# Shaping a minibinder against a bacterial GCN5-related N-acetyltransferase

The starting design was a 66-residue helical minibinder aimed at a bacterial GCN5-related N-acetyltransferase. Every structure and binding effect described here was computed, not measured.

Target sequence: MTEPSLRRAIPSDAASIAELAERAYEKYVERIGRRPAPMDADYAALIDSANVWVLTRDGHLVGSLVTIVNDDHLLLDSIAVAPDAQGSGYGALLLRRTDDDAHDAGLTEVRLYTNAAMTENIAMYPRYGYVETHRGGQDGFRRVFFSKRLDN

Starting binder: MTQEELVDIFFDVFLYYAQTDDEEAFFRLKELYEELIKQGVKFNDKVLDILAEIYKKNGYPFKRYN

In silico complex, binder last:
Amino acid sequence: MTEPSLRRAIPSDAASIAELAERAYEKYVERIGRRPAPMDADYAALIDSANVWVLTRDGHLVGSLVTIVNDDHLLLDSIAVAPDAQGSGYGALLLRRTDDDAHDAGLTEVRLYTNAAMTENIAMYPRYGYVETHRGGQDGFRRVFFSKRLDN
Amino acid sequence: MTQEELVDIFFDVFLYYAQTDDEEAFFRLKELYEELIKQGVKFNDKVLDILAEIYKKNGYPFKRYN
């Protein structure tokens, strides 16, 4: 089995990441009633200002990760795995990179939020050490907020 | 394949089924669930509720272990 390669995104990756987000989030548009934020994000700007990772396999983009360093926590801003690459554990690989980004920044907390309609994701996060902290409306989205504490 | 790797694959398939309603993905999810339960893995109630709905949709009885 060819192992995937994880690397920092470069500016030329921006369009491929946006296309990946389109494919990964497409089915949620009907559930949410609007496009999830990752489908409309400016990946060129994020590559310049945040931690953006791409996961490739045989030269093809199969996953992406955006994390943002804040003063007291790392934000997992978005995570996507190509639908045709599901079933290989790539989601977990990207979640581990998120923890590494926090450690690299000297932070002991990771936060994320997801739309309340993404019930499968909400059900999954506790297995990876995330605890739901609250729910609320944000930017017209109904969101569920999680926190994960990391060991030093 | 370790238990942790198997759990990672389970959740990839769990999310893939959510994205597609693919019948083949359902059978793979069912196989993974049964193997992980046999190994003593416990899933939270939200996961079990979603699995119960998925099994019902596909015409299979769901045996809940928590």

The binder's first helix supplied most of the interface. Its D12 hydrogen-bonded to the target backbone from G87 to Y90, while its F11 and L15 lay against target M124. Binder R28, on the second helix, reached the backbone of target G87, and the third helix rested near target T119 and A123.

Each mutant was built from, and compared with, the best design so far, called the reference.

## 1. D8->N and Q19->Y

Relative to the reference, D8->N with Q19->Y sharply lowered predicted affinity. Binder D8 had formed a salt bridge with target R96, and binder Q19 a hydrogen bond to the backbone of target A24. Losing the charge or adding a bulky ring may have been responsible, but the mutant could not be placed reliably.

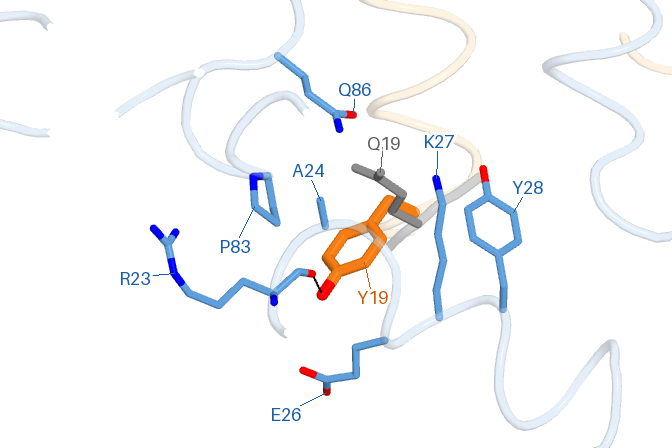
Q19->Y near target A24, K27 and Y28, with the old side chain gray, the new one orange and target residues blue. The close-ups each come from a single predicted structure, whose polar contacts are dashed; the description keeps to bonds found in a majority of the models.

## 2. N44->S and I50->F

With N44->S and I50->F installed, the design was predicted to be a far inferior binder. Loop residue N44 had bonded to the backbone of target A123, and binder I50 had rested against target T119 and E120. Serine may have been too short or phenylalanine too large; no dependable pose emerged to decide.

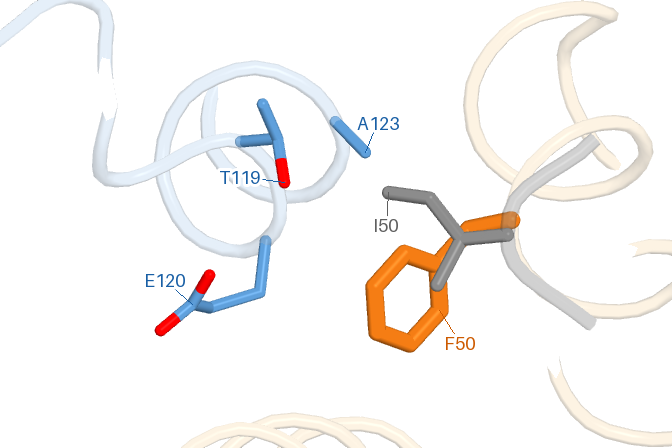
I50->F beside target T119, E120 and A123.

## 3. Y16->F and K46->R

Y16->F with K46->R seemed not to matter for predicted binding, and the reference stayed. Binder F16 kept tyrosine's contacts with target P83 and Q86, suggesting that the hydroxyl was dispensable. Binder R46 gained a salt bridge to target E132 but remained near the like-charged target R135, and binder Q19 lost its bond to target A24.

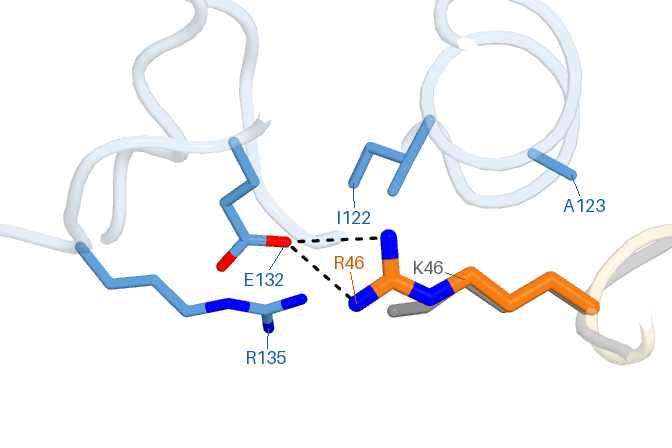
K46->R among target I122, A123, E132 and R135.

## 4. Y16->G and D21->E

The computed call for Y16->G with D21->E was a gain, and this mutant became the reference. Glycine gave up the ring's contact with target P83, which binder Q19 picked up. The longer E21 kept the binder loop's salt bridge to target K27 and also lay against that lysine. Either the freed space or the added reach could have helped.

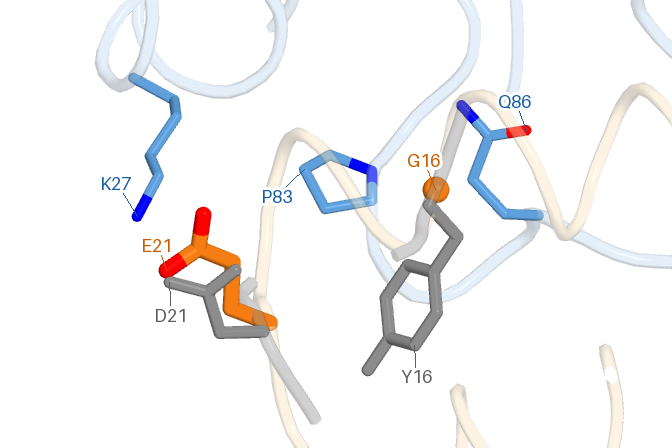
Y16->G and D21->E with target K27, P83 and Q86.

## 5. F14->L and A18->G

Together, F14->L and A18->G raised predicted affinity, and both were carried forward. Binder L14 kept contact with target E120 but left A123, while binder G18 only grazed the target. Smaller side chains may have let the first helix settle differently: binder E4 now engaged target R127, and binder D8 switched its salt bridge from target R96 to R127.

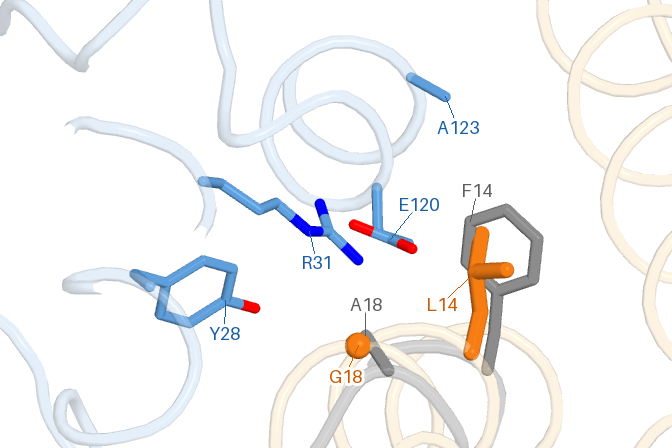
A18->G and F14->L near target Y28, R31, E120 and A123.

## 6. D8->S and E21->D

The mutant carrying D8->S and E21->D was predicted to bind much less strongly, and its position was uncertain. Binder D8 had paired with target R127 and hydrogen-bonded to Y128, while binder E21 had bridged target K27 and R31. One swap removed a charge and the other shortened its reach, so both arrangements may have suffered.

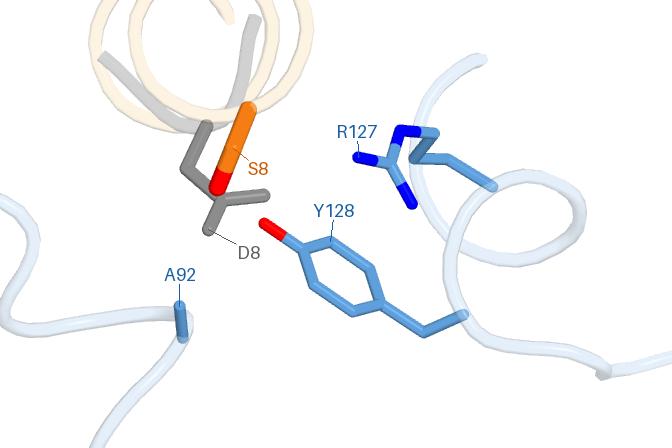
D8->S facing target A92, R127 and Y128.

## 7. F11->V and R28->E

Against the reference, F11->V with R28->E cut predicted affinity steeply, leaving no trustworthy pose. Binder F11 had covered target M124 and R127, a surface valine would probably fill poorly. Binder R28 had bonded to the backbone of target Q86 and G87, presumably to carbonyl oxygens, to which glutamate cannot donate hydrogen bonds.

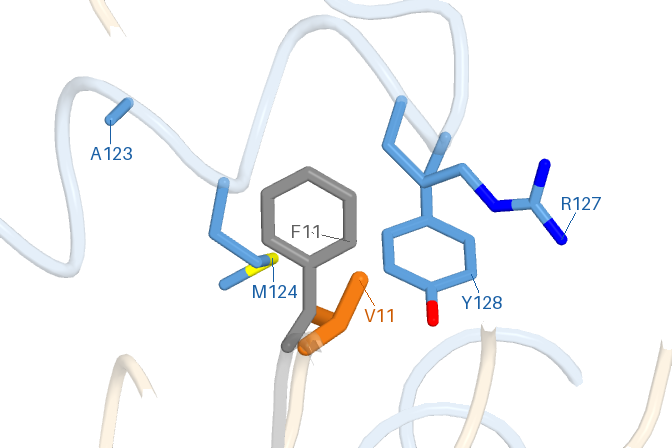
F11->V, laid onto the earlier design's pose, near target M124, R127 and Y128.

## 8. L14->F and R28->K

With L14->F and R28->K in place, the model indicated a far weaker binder. Binder F14 regained contact with target A123, but binder K28 lost the backbone bonds to target Q86 and G87, perhaps because lysine lacks arginine's broad array of donors. Binder D8 also swung from target R127 back to R96.

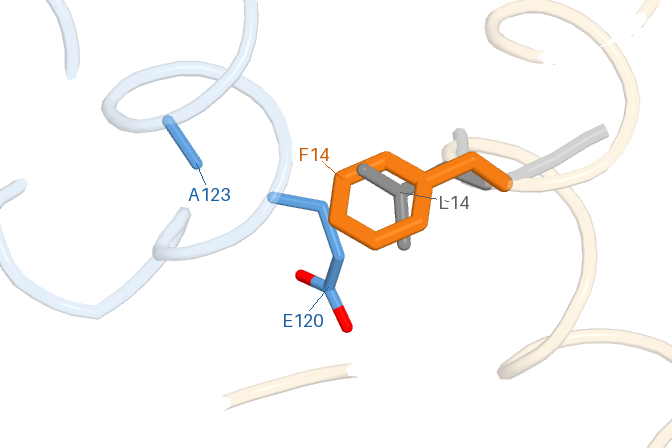
L14->F beside target E120 and A123.

## 9. F11->L and L15->Y

F11->L with L15->Y seemed to hurt predicted binding badly. These binder positions had shared target M124, with L15 also meeting target E120 and N121. Removing a ring from one and adding a ring to the other may have spoiled the fit, although no reliable structure was available to show it.

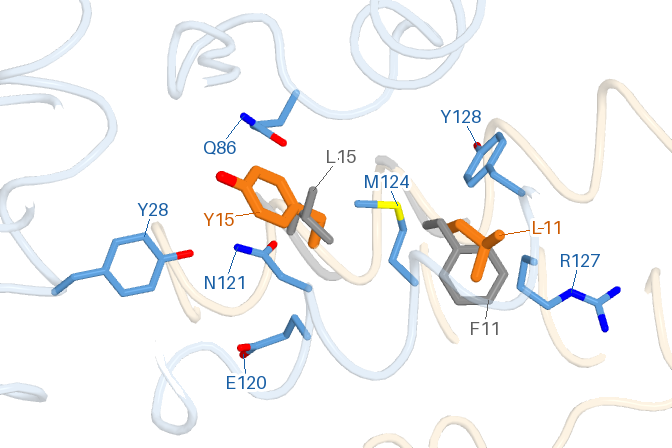
L15->Y and F11->L around target E120, N121, M124 and R127.

## 10. E21->D and K46->D

The modelled verdict on E21->D with K46->D was a large loss. Binder D21 made no lasting target contact, although aspartate had reached target K27 in the starting design. Binder D46 removed the like-charge pairing with target R135 but forfeited lysine's salt bridge to target E132. Binder E4 and D8 also lost their salt bridges to target R127.

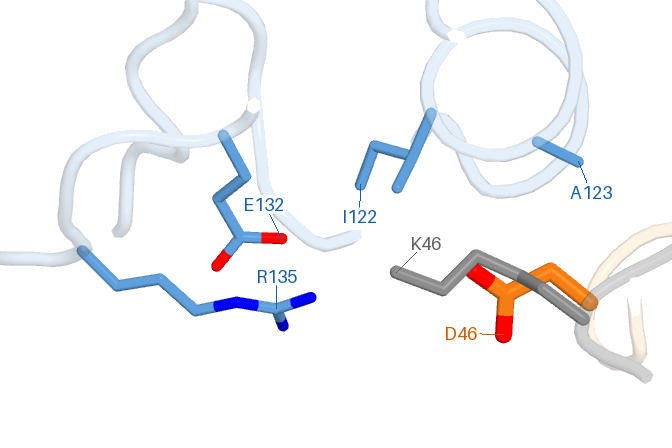
K46->D among target I122, A123, E132 and R135.

## 11. D12->G and V13->L

Combining D12->G with V13->L greatly lowered predicted affinity. Binder D12 had bonded to the target backbone from S88 to G91, where a loop enters a helix and exposed amide groups typically welcome a carboxylate. Glycine lost all of these bonds, and the firmer contact of binder L13 with target G87 apparently could not compensate.

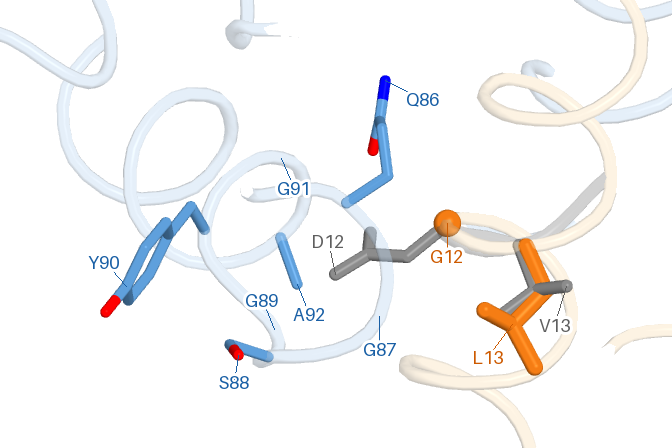
D12->G and V13->L along target Q86 to A92.

## 12. Y17->K and R28->S

The Y17->K and R28->S mutant was expected to bind far less strongly, and it found no convincing pose. Binder Y17 had only brushed target E120, whereas serine at binder position 28 was probably too short to reach the backbone of target Q86 and G87. Effects on the binder's own fold could not be excluded.

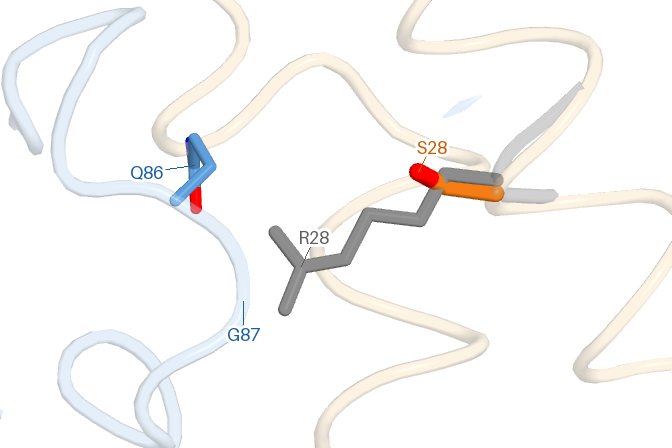
R28->S, laid onto the earlier design's pose, opposite target Q86 and G87.

## 13. E4->H and L14->F

Taking the reference as baseline, E4->H with L14->F reduced predicted affinity severely. Binder H4 lost glutamate's hold on target R127, and binder F14 again touched target A123. As in mutant 8, binder D8 traded target R127 for R96. This recurrence suggested that the ring shifted the helix, though L14->F was never tested alone.

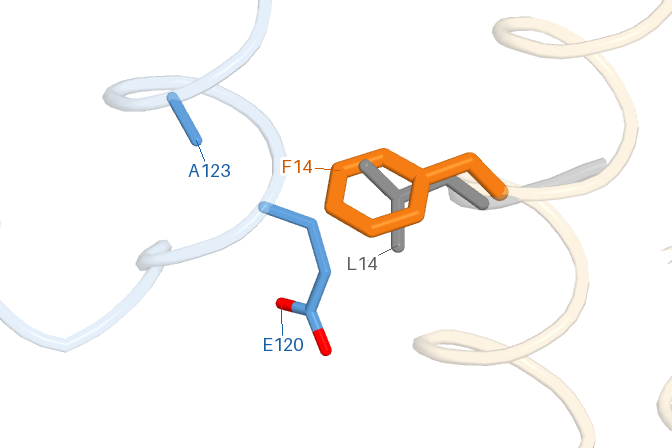
L14->F against target E120 and A123.

## 14. F11->H and V13->A

Given F11->H and V13->A, the design was modelled as a much poorer binder. Binder H11 still met target M124 and R127, and binder A13, like valine, scarcely reached target G87. Binder R28 lost its bond to target Q86. The contacts explained little of so large a drop, but histidine's polarity may have suited the methionine poorly.

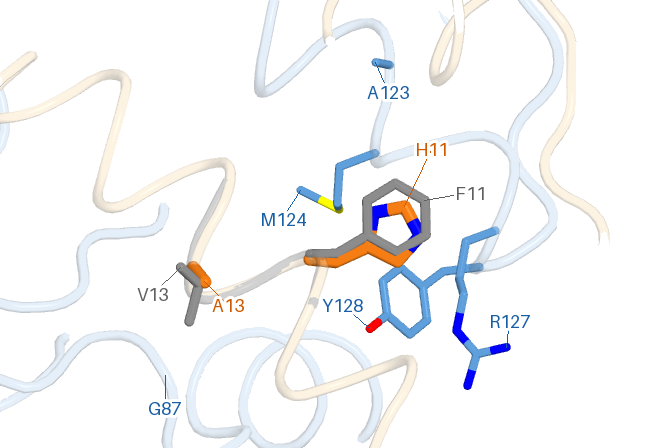
F11->H and V13->A with target G87, M124 and R127.

## 15. L15->V and I50->V

L15->V with I50->V seemed to help predicted binding, and this mutant became the reference. Binder V15 kept target N121 and M124 but released E120, which binder V50 now touched alongside target T119 and A123. Trimming both side chains may have allowed a snugger fit, though neither swap could be credited separately.

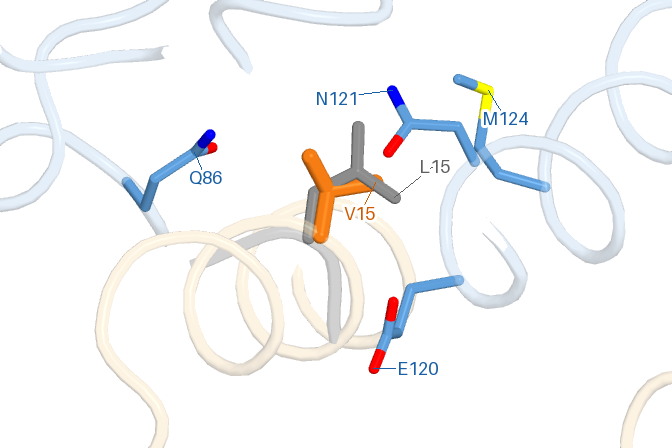
L15->V near target Q86, E120, N121 and M124.

## 16. D8->R and D12->E

For D8->R with D12->E, the prediction was a heavy loss. Binder R8 touched target G89 but gave up A92, R127 and Y128, as might be expected of a positive residue replacing an arginine's acidic partner. Binder E12 bonded to the target backbone from G87 to G89 but no longer to Y90 or G91, suggesting that it was too long for the site.

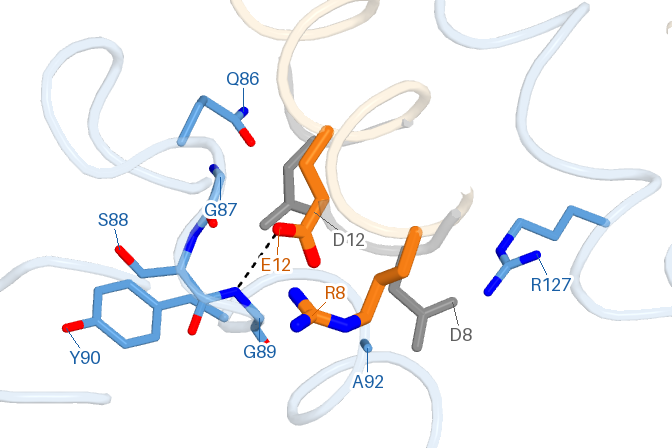
D12->E and D8->R near target G87 to Y90, A92 and R127.

## 17. D12->Y and Q19->K

Introducing D12->Y and Q19->K drove predicted affinity far down, and the mutant could not be positioned with confidence. Tyrosine probably could not mimic the compact carboxylate of binder D12. Binder Q19 had bonded to target Q86 and the backbone of A24 and V81, using an amide that can both donate and accept hydrogen bonds, whereas lysine only donates.

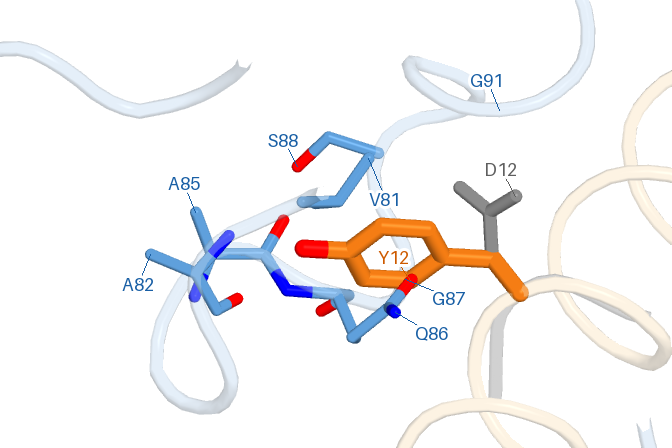
D12->Y, laid onto the earlier design's pose, near target Q86, G87, S88 and G91.

## 18. Q19->K and E21->K

With Q19->K and E21->K, the design probably bound much less strongly, according to the model. Binder K19 lay against target Y28 and lost glutamine's hydrogen bonds. Binder K21 replaced a salt bridge to target R31 with a like-charge encounter. Both swaps added positive charge near an already basic patch, a likely source of repulsion.

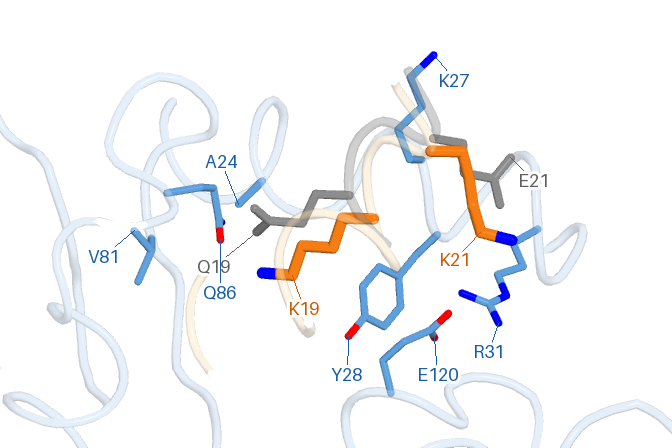
Q19->K and E21->K near target A24, K27, Y28, R31 and V81.

## The final design and what the target wants

The best design was mutant 15, carrying F14->L, L15->V, Y16->G, A18->G, D21->E and I50->V. It was predicted to bind far better than the start, with a confidently modelled interface.

Final binder: MTQEELVDIFFDVLVGYGQTEDEEAFFRLKELYEELIKQGVKFNDKVLDVLAEIYKKNGYPFKRYN

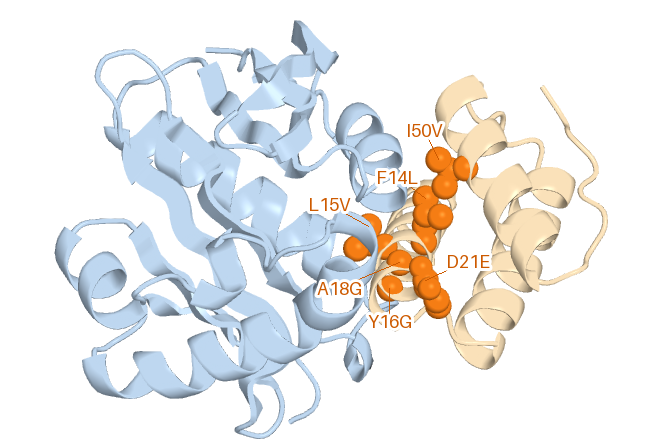
The final complex, with the target pale blue, the binder pale orange and side chains that differ from the start as orange spheres.

Because swaps came in pairs, the lessons for individual positions remained inferences. The predictions favored keeping the binder's polar anchors: D12 against the target backbone from S88 to G91, R28 against that of target Q86 and G87, and Q19 among target A24, V81 and Q86. They also favored acids facing the target's basic residues, with binder E4 and D8 at target R127 and binder E21 at target K27 and R31.

Between these anchors, the preferred binder kept phenylalanine at 11 over target M124 and R127, with modest aliphatic side chains at 14, 15 and 50 and glycine at 16 and 18. The predictions argued against aromatic rings at binder positions 14, 15 and 50, positive charge at 8, 19 or 21, and even conservative replacements for binder F11, D12 or R28.